Client: Which surface of the target does this antibody Fv cover?

Consultant: A patch on an alpha/beta hydrolase from Mycobacteriales, spanning an acidic helix, the loop after it, nearby strands, a second helix and another loop. Every structure and binding effect here is predicted; none of these binders has been made or tested.

Client: The target sequence is: MYLAEFVAPGPLTDDIADELSWKTAEFTSRIVLIVHGRRVGAQCLSLCWKELKIRRGTAVAVTTDRGFHPPDLEDRRALKEFTELFQTLTARR

The starting binder is: VH: EVQLVESGGGLVQPGGSLKLSCAASGFTLSEYWMHWVRQASGKGLEWVGRITSDVDFIATAYAASMRGRLTISRDDSKNTAFLQMNSLKSDDTAMYYCVINVNGRFAQWGQGTLVTVSS VL: DIVMTQSPLSLSVTPGEPASISCRSSQSHSRRSGRSLLEWYLQKPGQSPQPLIYLASKRSSGVPDRFSGSGSGTDFTLKIIRVEAEDAGTYYCMQRSRGSATFGQGTRLEIK

The two are predicted to dock like this:
Amino acid sequence: MYLAEFVAPGPLTDDIADELSWKTAEFTSRIVLIVHGRRVGAQCLSLCWKELKIRRGTAVAVTTDRGFHPPDLEDRRALKEFTELFQTLTARR
Amino acid sequence: EVQLVESGGGLVQPGGSLKLSCAASGFTLSEYWMHWVRQASGKGLEWVGRITSDVDFIATAYAASMRGRLTISRDDSKNTAFLQMNSLKSDDTAMYYCVINVNGRFAQWGQGTLVTVSS
Amino acid sequence: DIVMTQSPLSLSVTPGEPASISCRSSQSHSRRSGRSLLEWYLQKPGQSPQPLIYLASKRSSGVPDRFSGSGSGTDFTLKIIRVEAEDAGTYYCMQRSRGSATFGQGTRLEIK
Repeated sequence: MYLAEFVAPGPLTDDIADELSWKTAEFTSRIVLIVHGRRVGAQCLSLCWKELKIRRGTAVAVTTDRGFHPPDLEDRRALKEFTELFQTLTARR
Repeated sequence: EVQLVESGGGLVQPGGSLKLSCAASGFTLSEYWMHWVRQASGKGLEWVGRITSDVDFIATAYAASMRGRLTISRDDSKNTAFLQMNSLKSDDTAMYYCVINVNGRFAQWGQGTLVTVSS
Repeated sequence: DIVMTQSPLSLSVTPGEPASISCRSSQSHSRRSGRSLLEWYLQKPGQSPQPLIYLASKRSSGVPDRFSGSGSGTDFTLKIIRVEAEDAGTYYCMQRSRGSATFGQGTRLEIK
């Protein structure tokens, strides 16, 4: 299991949550967010992002682990690419 | 070995009910979204509905043609998902597949269970 | 209400020859990255469907490189460079939307 922790640069929107949910389709890794003590699969973001109440300054942790038939190297790449996209999209304005 | 096995299909009269089961082995079902897809004899695939995976957020969705007649559920302690079908019609006759969703992809399919709705 | 339309609905191909199957969506679901959530599945006779292509153009694990997918927006194509006997079956495109999915009608590929 790999872990990244960061502070959200800004809030989610419908568009950002949807883009992040679709980013997971590039990998077979299980990508999980931990926010306000809740664990939510990244695939679910498009459905539940409002309930997570993420805004600028919110502590976010992201984990990746072995998904359905993945190599370990995919898990590190999935973590890096997902967290970078999250931070890039939420840093706008 | 990763495997999904459907059961509970059979013959039922119009207006009747059936509960289908999908038992998973070789992996932990609670980590994945579960979909149901059906196929009438000689016809194409039709998405029926799904249930999400997270214990903190469980949500279902159903095809419009099936809304109000279906309930999808899961029992993660038994590594099993279910499809409850009510008010069955003859055009619900089909092979019913359970399918694992891995990040939006239908990665693993069961063998199917046949539901026949006939007088 | 997404409708996925495949063409042709049936084709018969001599072994070693190419095959091409098209899929058209009634609505575009393109992402900012240009990727489309379009997938291809093969159902061999007597079997459950199996994955072939995801994100319009990426091959699923274990899929031979003679299979390729392309397209964007509303128009997508699956190609087989040199058809083999084991490729016989029905091919489905599928587009997912907010946790649901819509399949095309299927294209039956027969080997002469």

How do they meet?

Consultant: Numbering is sequential along each chain, and residues without a VH or VL label are the target's. VL lies along the acidic helix around Glu19 and Trp22, while VH covers the stretch from Thr24 to Arg30, the Gln43 helix and Phe68. Each design modifies the template, meaning the best design so far.

Client: If the template acquires VH Y32F/G104A/R105S, which way does binding move?

Consultant: Downward, the predictions say. VH Phe32 still rests on Phe68 and VH Ala104 reaches Ala25, but VH Ser105 loses the arginine's hydrogen bond to the Phe27 backbone. With three swaps together, none can be singled out.

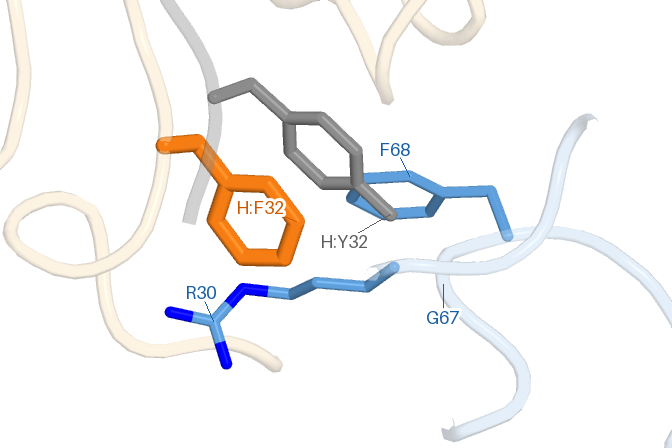
VH Y32F near Arg30 and Phe68, with the old side chain gray, the new one orange and target residues blue. Here and below, any dashes link polar atoms that lie close in one sampled model; the text counts only contacts that most of the models share.

Client: Would the binder bind better or worse after VH A107L?

Consultant: Better, as modelled, and this becomes the template. In CDR-H3, the alanine has no stable contact and the leucine only grazes Thr28. VL Arg31 gains a salt bridge to Asp15, while VH Arg105 loses its Phe27 bond. These contacts don't readily explain the gain.

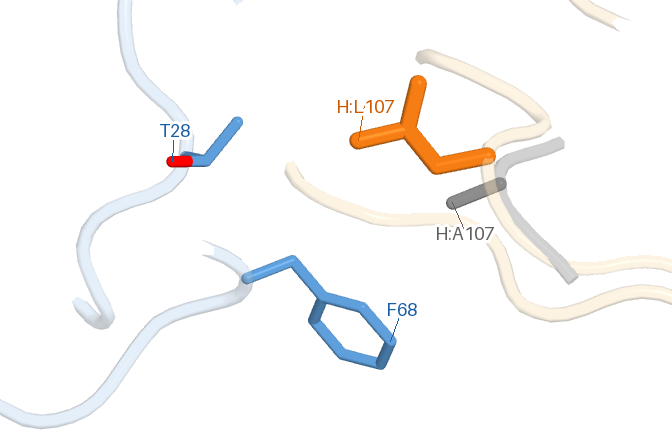
VH A107L with target Thr28 and Phe68.

Client: Is the VH E31F variant better, worse or the same as the template?

Consultant: About the same in predicted binding, so it isn't kept. This CDR-H1 position gives up its salt bridge to Arg30 but still lies against it. An aromatic ring beside an arginine may compensate for the lost charge pair.

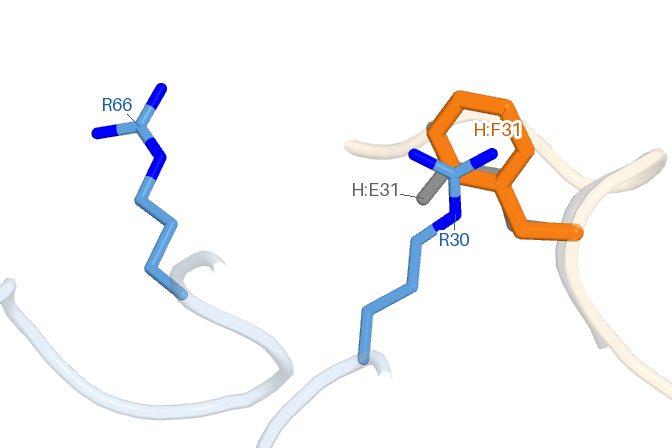
VH E31F with target Arg30 and Arg66.

Client: Is VL L55M harmful or helpful?

Consultant: Neither, by the prediction, and the template stands. The CDR-L2 leucine touches Ala25 and Glu26, whereas methionine keeps only Glu26. Either hydrophobic side chain seems adequate here.

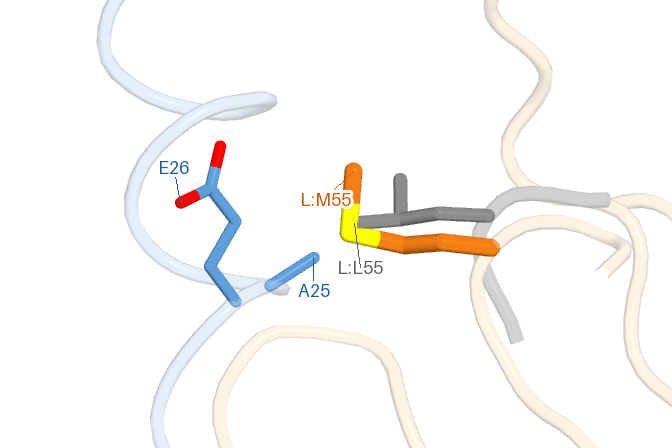
VL L55M beside target Ala25 and Glu26.

Client: Does VH R50N/V102T/R105F with VL L55F make the binder less effective?

Consultant: Yes, it is predicted to be far less effective. In the template, VH Val102 sits against Thr28 and Phe68, VL Leu55 meets Ala25 and Glu26, and both arginines merely brush the target. The variant cannot be placed reliably, so there are no new contacts to interpret.

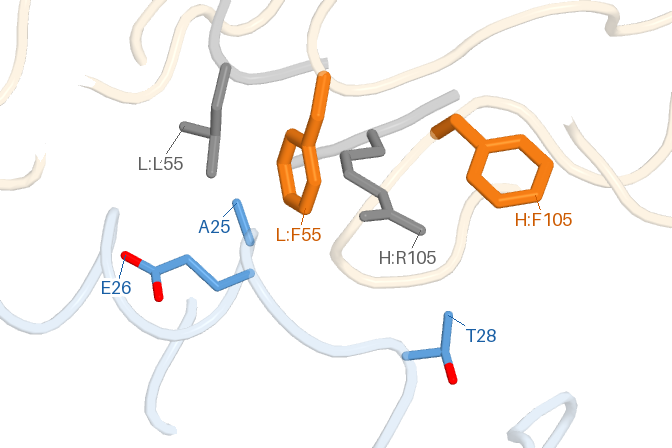
VL L55F and VH R105F around target Ala25, Glu26 and Thr28.

Client: With VH E31Y/N103Y/G104N and VL S33Y, would it hold on more firmly?

Consultant: No, the computed hold is much weaker. VH Asn103 in CDR-H3 hydrogen-bonds to the backbone of Thr24, Phe27 and Ser29; tyrosine just leans on Thr28. The other tyrosines trade polar links to Arg30 and Glu19 for packing alone. VH Asn104 bonds to Thr24, apparently too little to compensate.

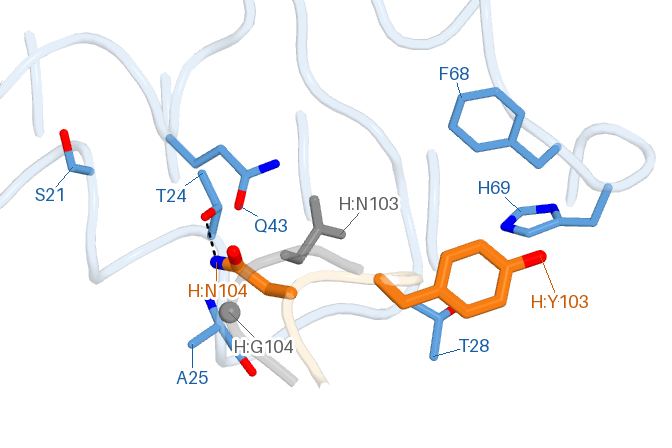
VH N103Y/G104N near target Thr24, Ala25 and Thr28, with the old binder overlaid on the new pose.

Client: Suppose the template takes VH N103I alone. Where does binding go?

Consultant: Sharply downward, in the prediction. Isoleucine contacts Ala25, Phe27 and Thr28, but its side chain cannot make the amide's hydrogen bonds. VH Asn101 also loses its bond to Gln43. This stretch of target backbone seems to need a well-fitting polar partner.

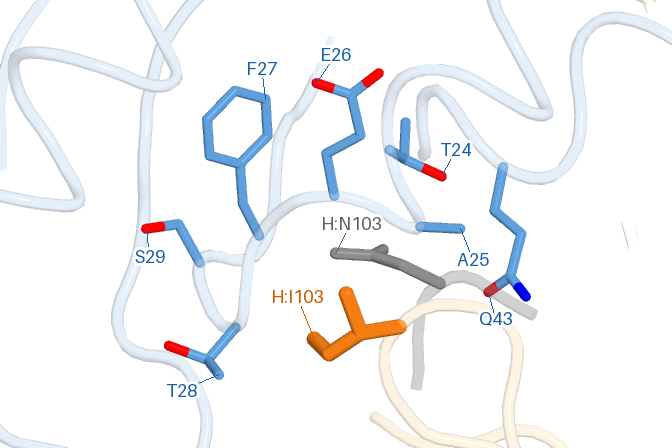
VH N103I among target Thr24, Phe27, Thr28 and Ser29.

Client: Is binding better or worse after VH V102H/G104Y with VL L37N?

Consultant: Neither; it is expected to be similar, and the template stays. VH His102 bonds to the Thr28 and Ser29 backbone, VH Tyr104 fills space by Ser21, Trp22 and Gln43 that glycine leaves open, and VL Asn37 still touches Trp22. Lost contacts with Phe68 and the lost VH Asn101 bond to Gln43 may offset these gains.

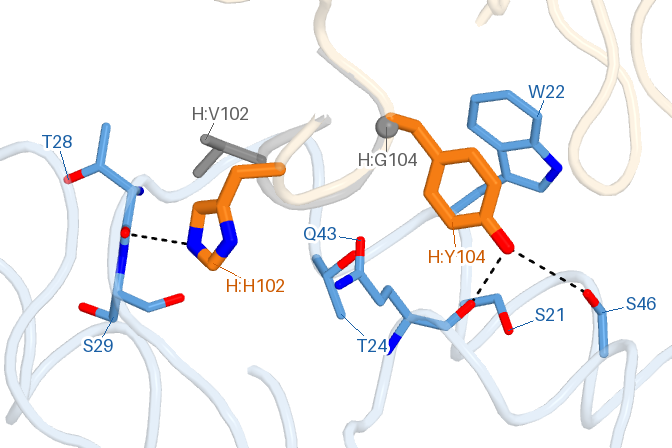
VH V102H/G104Y with target Ser21, Trp22, Thr28, Ser29 and Gln43.

Client: How does VH E31D/V55M with VL R31L compare with the template?

Consultant: It is predicted to bind better, and all three swaps join the template. In CDR-H2, VH Met55 reaches Val32 and Val40, where valine has no lasting contact, and VH Asp56 takes over the Gly41 backbone bond from VH Asp54. VH Asp31 keeps the Arg30 salt bridge. VL Leu31 gives up the arginine's salt bridges but still covers Asp18, Glu19 and Trp22. The added hydrophobic contact plausibly helps, though it isn't isolated.

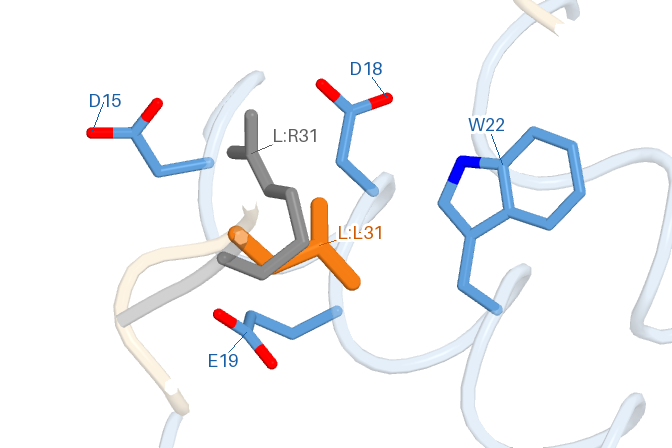
VL R31L with target Asp15, Asp18, Glu19 and Trp22.

Client: Is VH M55W/N103R with VL L31R harmful or helpful?

Consultant: Very harmful, as modelled. VH Arg103 loses the asparagine's bonds to Thr24, Phe27 and Ser29 and puts a positive charge near Arg30. VH Trp55 still reaches Val32, and VL Arg31 regains a salt bridge to Asp18. Given the isoleucine result, losing the asparagine is the likeliest cause, though the other swaps may contribute.

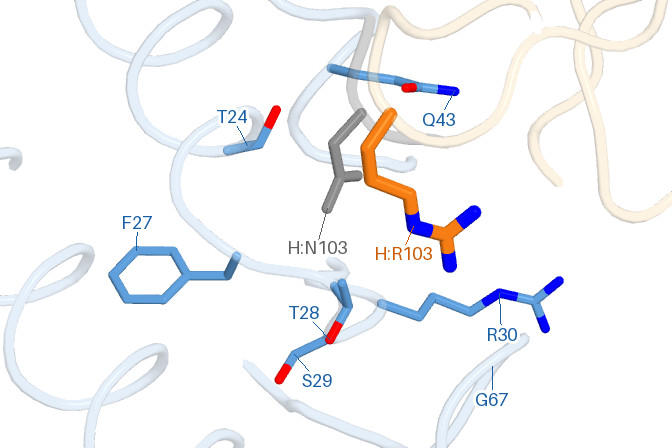
VH N103R near target Thr24, Phe27, Ser29 and Arg30.

Client: Does VH W33T render the binder less effective?

Consultant: Yes, predicted binding falls steeply. The CDR-H1 tryptophan lies across Gln43, Cys44 and Leu47, while threonine hardly reaches that helix. The bonds from VH Asp56 to Gly41 and VH Asn101 to Gln43 also go. The broad ring probably both covers the helix and steadies its neighbours.

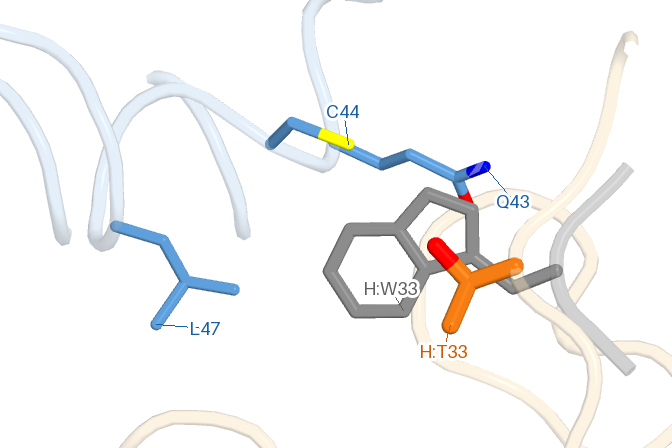
VH W33T with target Gln43, Cys44 and Leu47.

Client: With VH I100V/G104H and VL L38V/R96Q, would the grip be firmer?

Consultant: Yes, the computed grip is firmer, and this is the new template. Where glycine only skims the surface, VH His104 hydrogen-bonds to Ser21 and nestles against Trp22 and Gln43. VH Val100 stays on Phe68, VL Gln96 stays on Trp22, and VL position 38 makes no lasting contact either way. Histidine looks the likeliest contributor, but the credit belongs to the set.

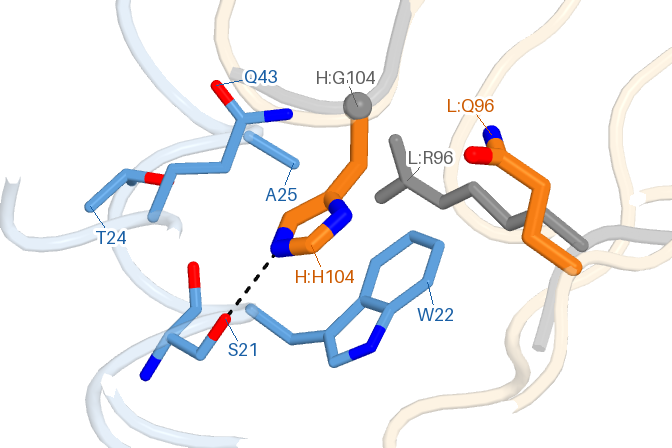
VH G104H and VL R96Q around target Ser21, Trp22 and Gln43.

Client: If the template acquires VH V100I/N101D/H104F and VL L31S, which way does binding move?

Consultant: Probably nowhere; the prediction stays flat and the swaps are dropped. VH Phe104 loses the Ser21 hydrogen bonds but occupies the same site, hinting that filling it matters more. VH Asp101 keeps the Gln43 bond, VH Ile100 keeps Phe68, and VL Ser31 trades contact with Asp18 for a bond to Glu19.

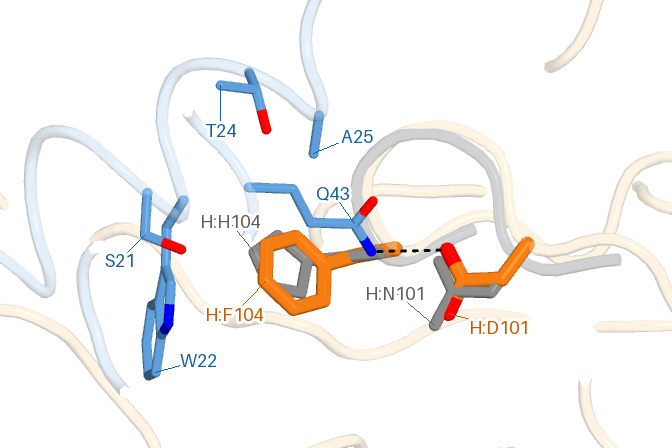
VH N101D/H104F with target Ser21, Trp22 and Gln43.

Client: Would it bind better or worse after VH N101D with VL L31S/R35K/L37M?

Consultant: Neither, as computed, so the template is unchanged. In CDR-L1, VL Ser31 loses the leucine's contacts, and VL Lys35 pairs with Glu19 but no longer Glu26. VL Met37 still meets Trp22, and VH Asp101 still bonds to Gln43. This part of VL appears tolerant.

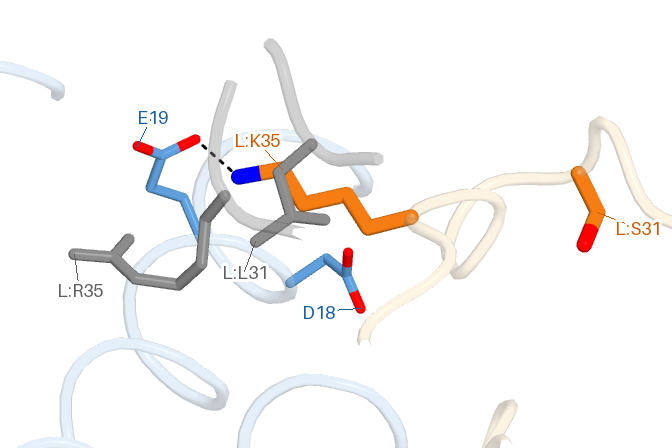
VL L31S/R35K near target Asp18 and Glu19, with the old binder overlaid on the new pose.

Client: Is the VL S33R variant better, worse or the same?

Consultant: About the same in the prediction, and it isn't kept. Arginine retains the backbone bond to Glu19, loses the serine's side-chain bond, and lies against Glu19 and Leu89. That looks like an even trade.

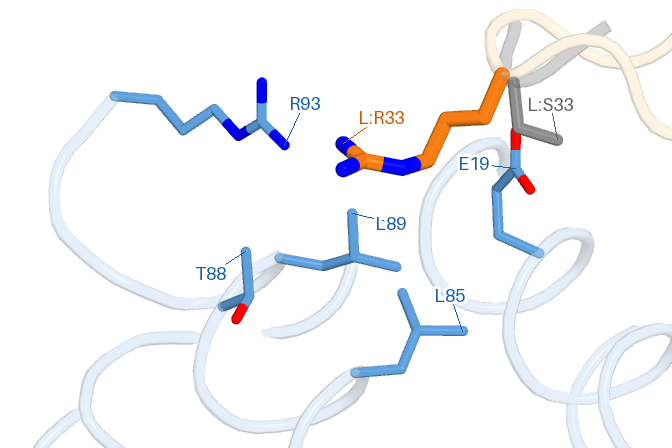
VL S33R with target Glu19 and Leu89.

Client: Is VH D31S harmful or helpful?

Consultant: Neither, as modelled, so aspartate stays. Serine replaces the Arg30 salt bridge with a hydrogen bond. As with phenylalanine earlier, a negative charge seems optional here.

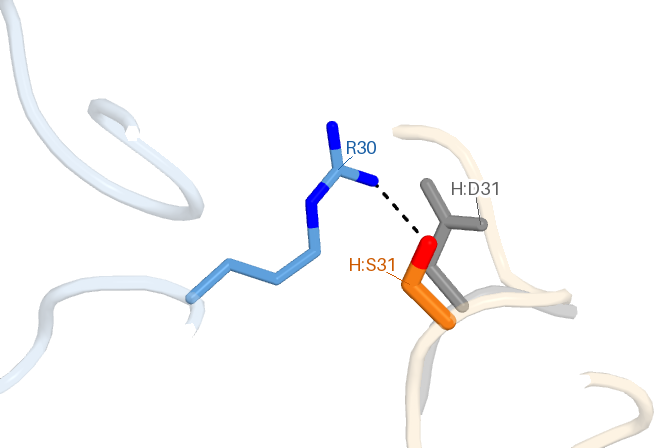
VH D31S beside target Arg30.

Client: Which design comes out best?

Consultant: The one carrying VH E31D/V55M/I100V/G104H/A107L and VL R31L/L38V/R96Q. It is predicted to bind far better than the starting binder, with a confidently modelled interface. Its sequence is: VH: EVQLVESGGGLVQPGGSLKLSCAASGFTLSDYWMHWVRQASGKGLEWVGRITSDMDFIATAYAASMRGRLTISRDDSKNTAFLQMNSLKSDDTAMYYCVVNVNHRFLQWGQGTLVTVSS VL: DIVMTQSPLSLSVTPGEPASISCRSSQSHSLRSGRSLVEWYLQKPGQSPQPLIYLASKRSSGVPDRFSGSGSGTDFTLKIIRVEAEDAGTYYCMQQSRGSATFGQGTRLEIK

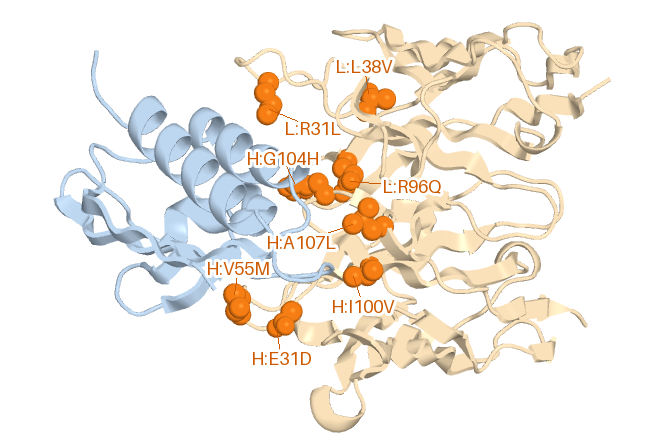
The whole final complex, with the target pale blue, the binder pale orange and side chains that differ from the start as orange spheres.

Client: So what does this target want from a binder?

Consultant: The predictions most clearly favor asparagine at VH 103, bonding to the backbone of Thr24, Phe27 and Ser29, and tryptophan at VH 33, across the Gln43 helix. Leucine is favored over alanine at VH 107, for unclear reasons. Combined swaps suggest a hydrophobic side chain at VH 55 long enough to reach Val32 and Val40, and a ring at VH 104 beside Ser21, Trp22 and Gln43.

VH 31 and VL 31, 33, 35, 37 and 55 accept some variety, and the salt bridges from those positions seem dispensable. The swaps to avoid are those that shrink the tryptophan or replace that asparagine with a hydrophobic, bulky or positively charged side chain.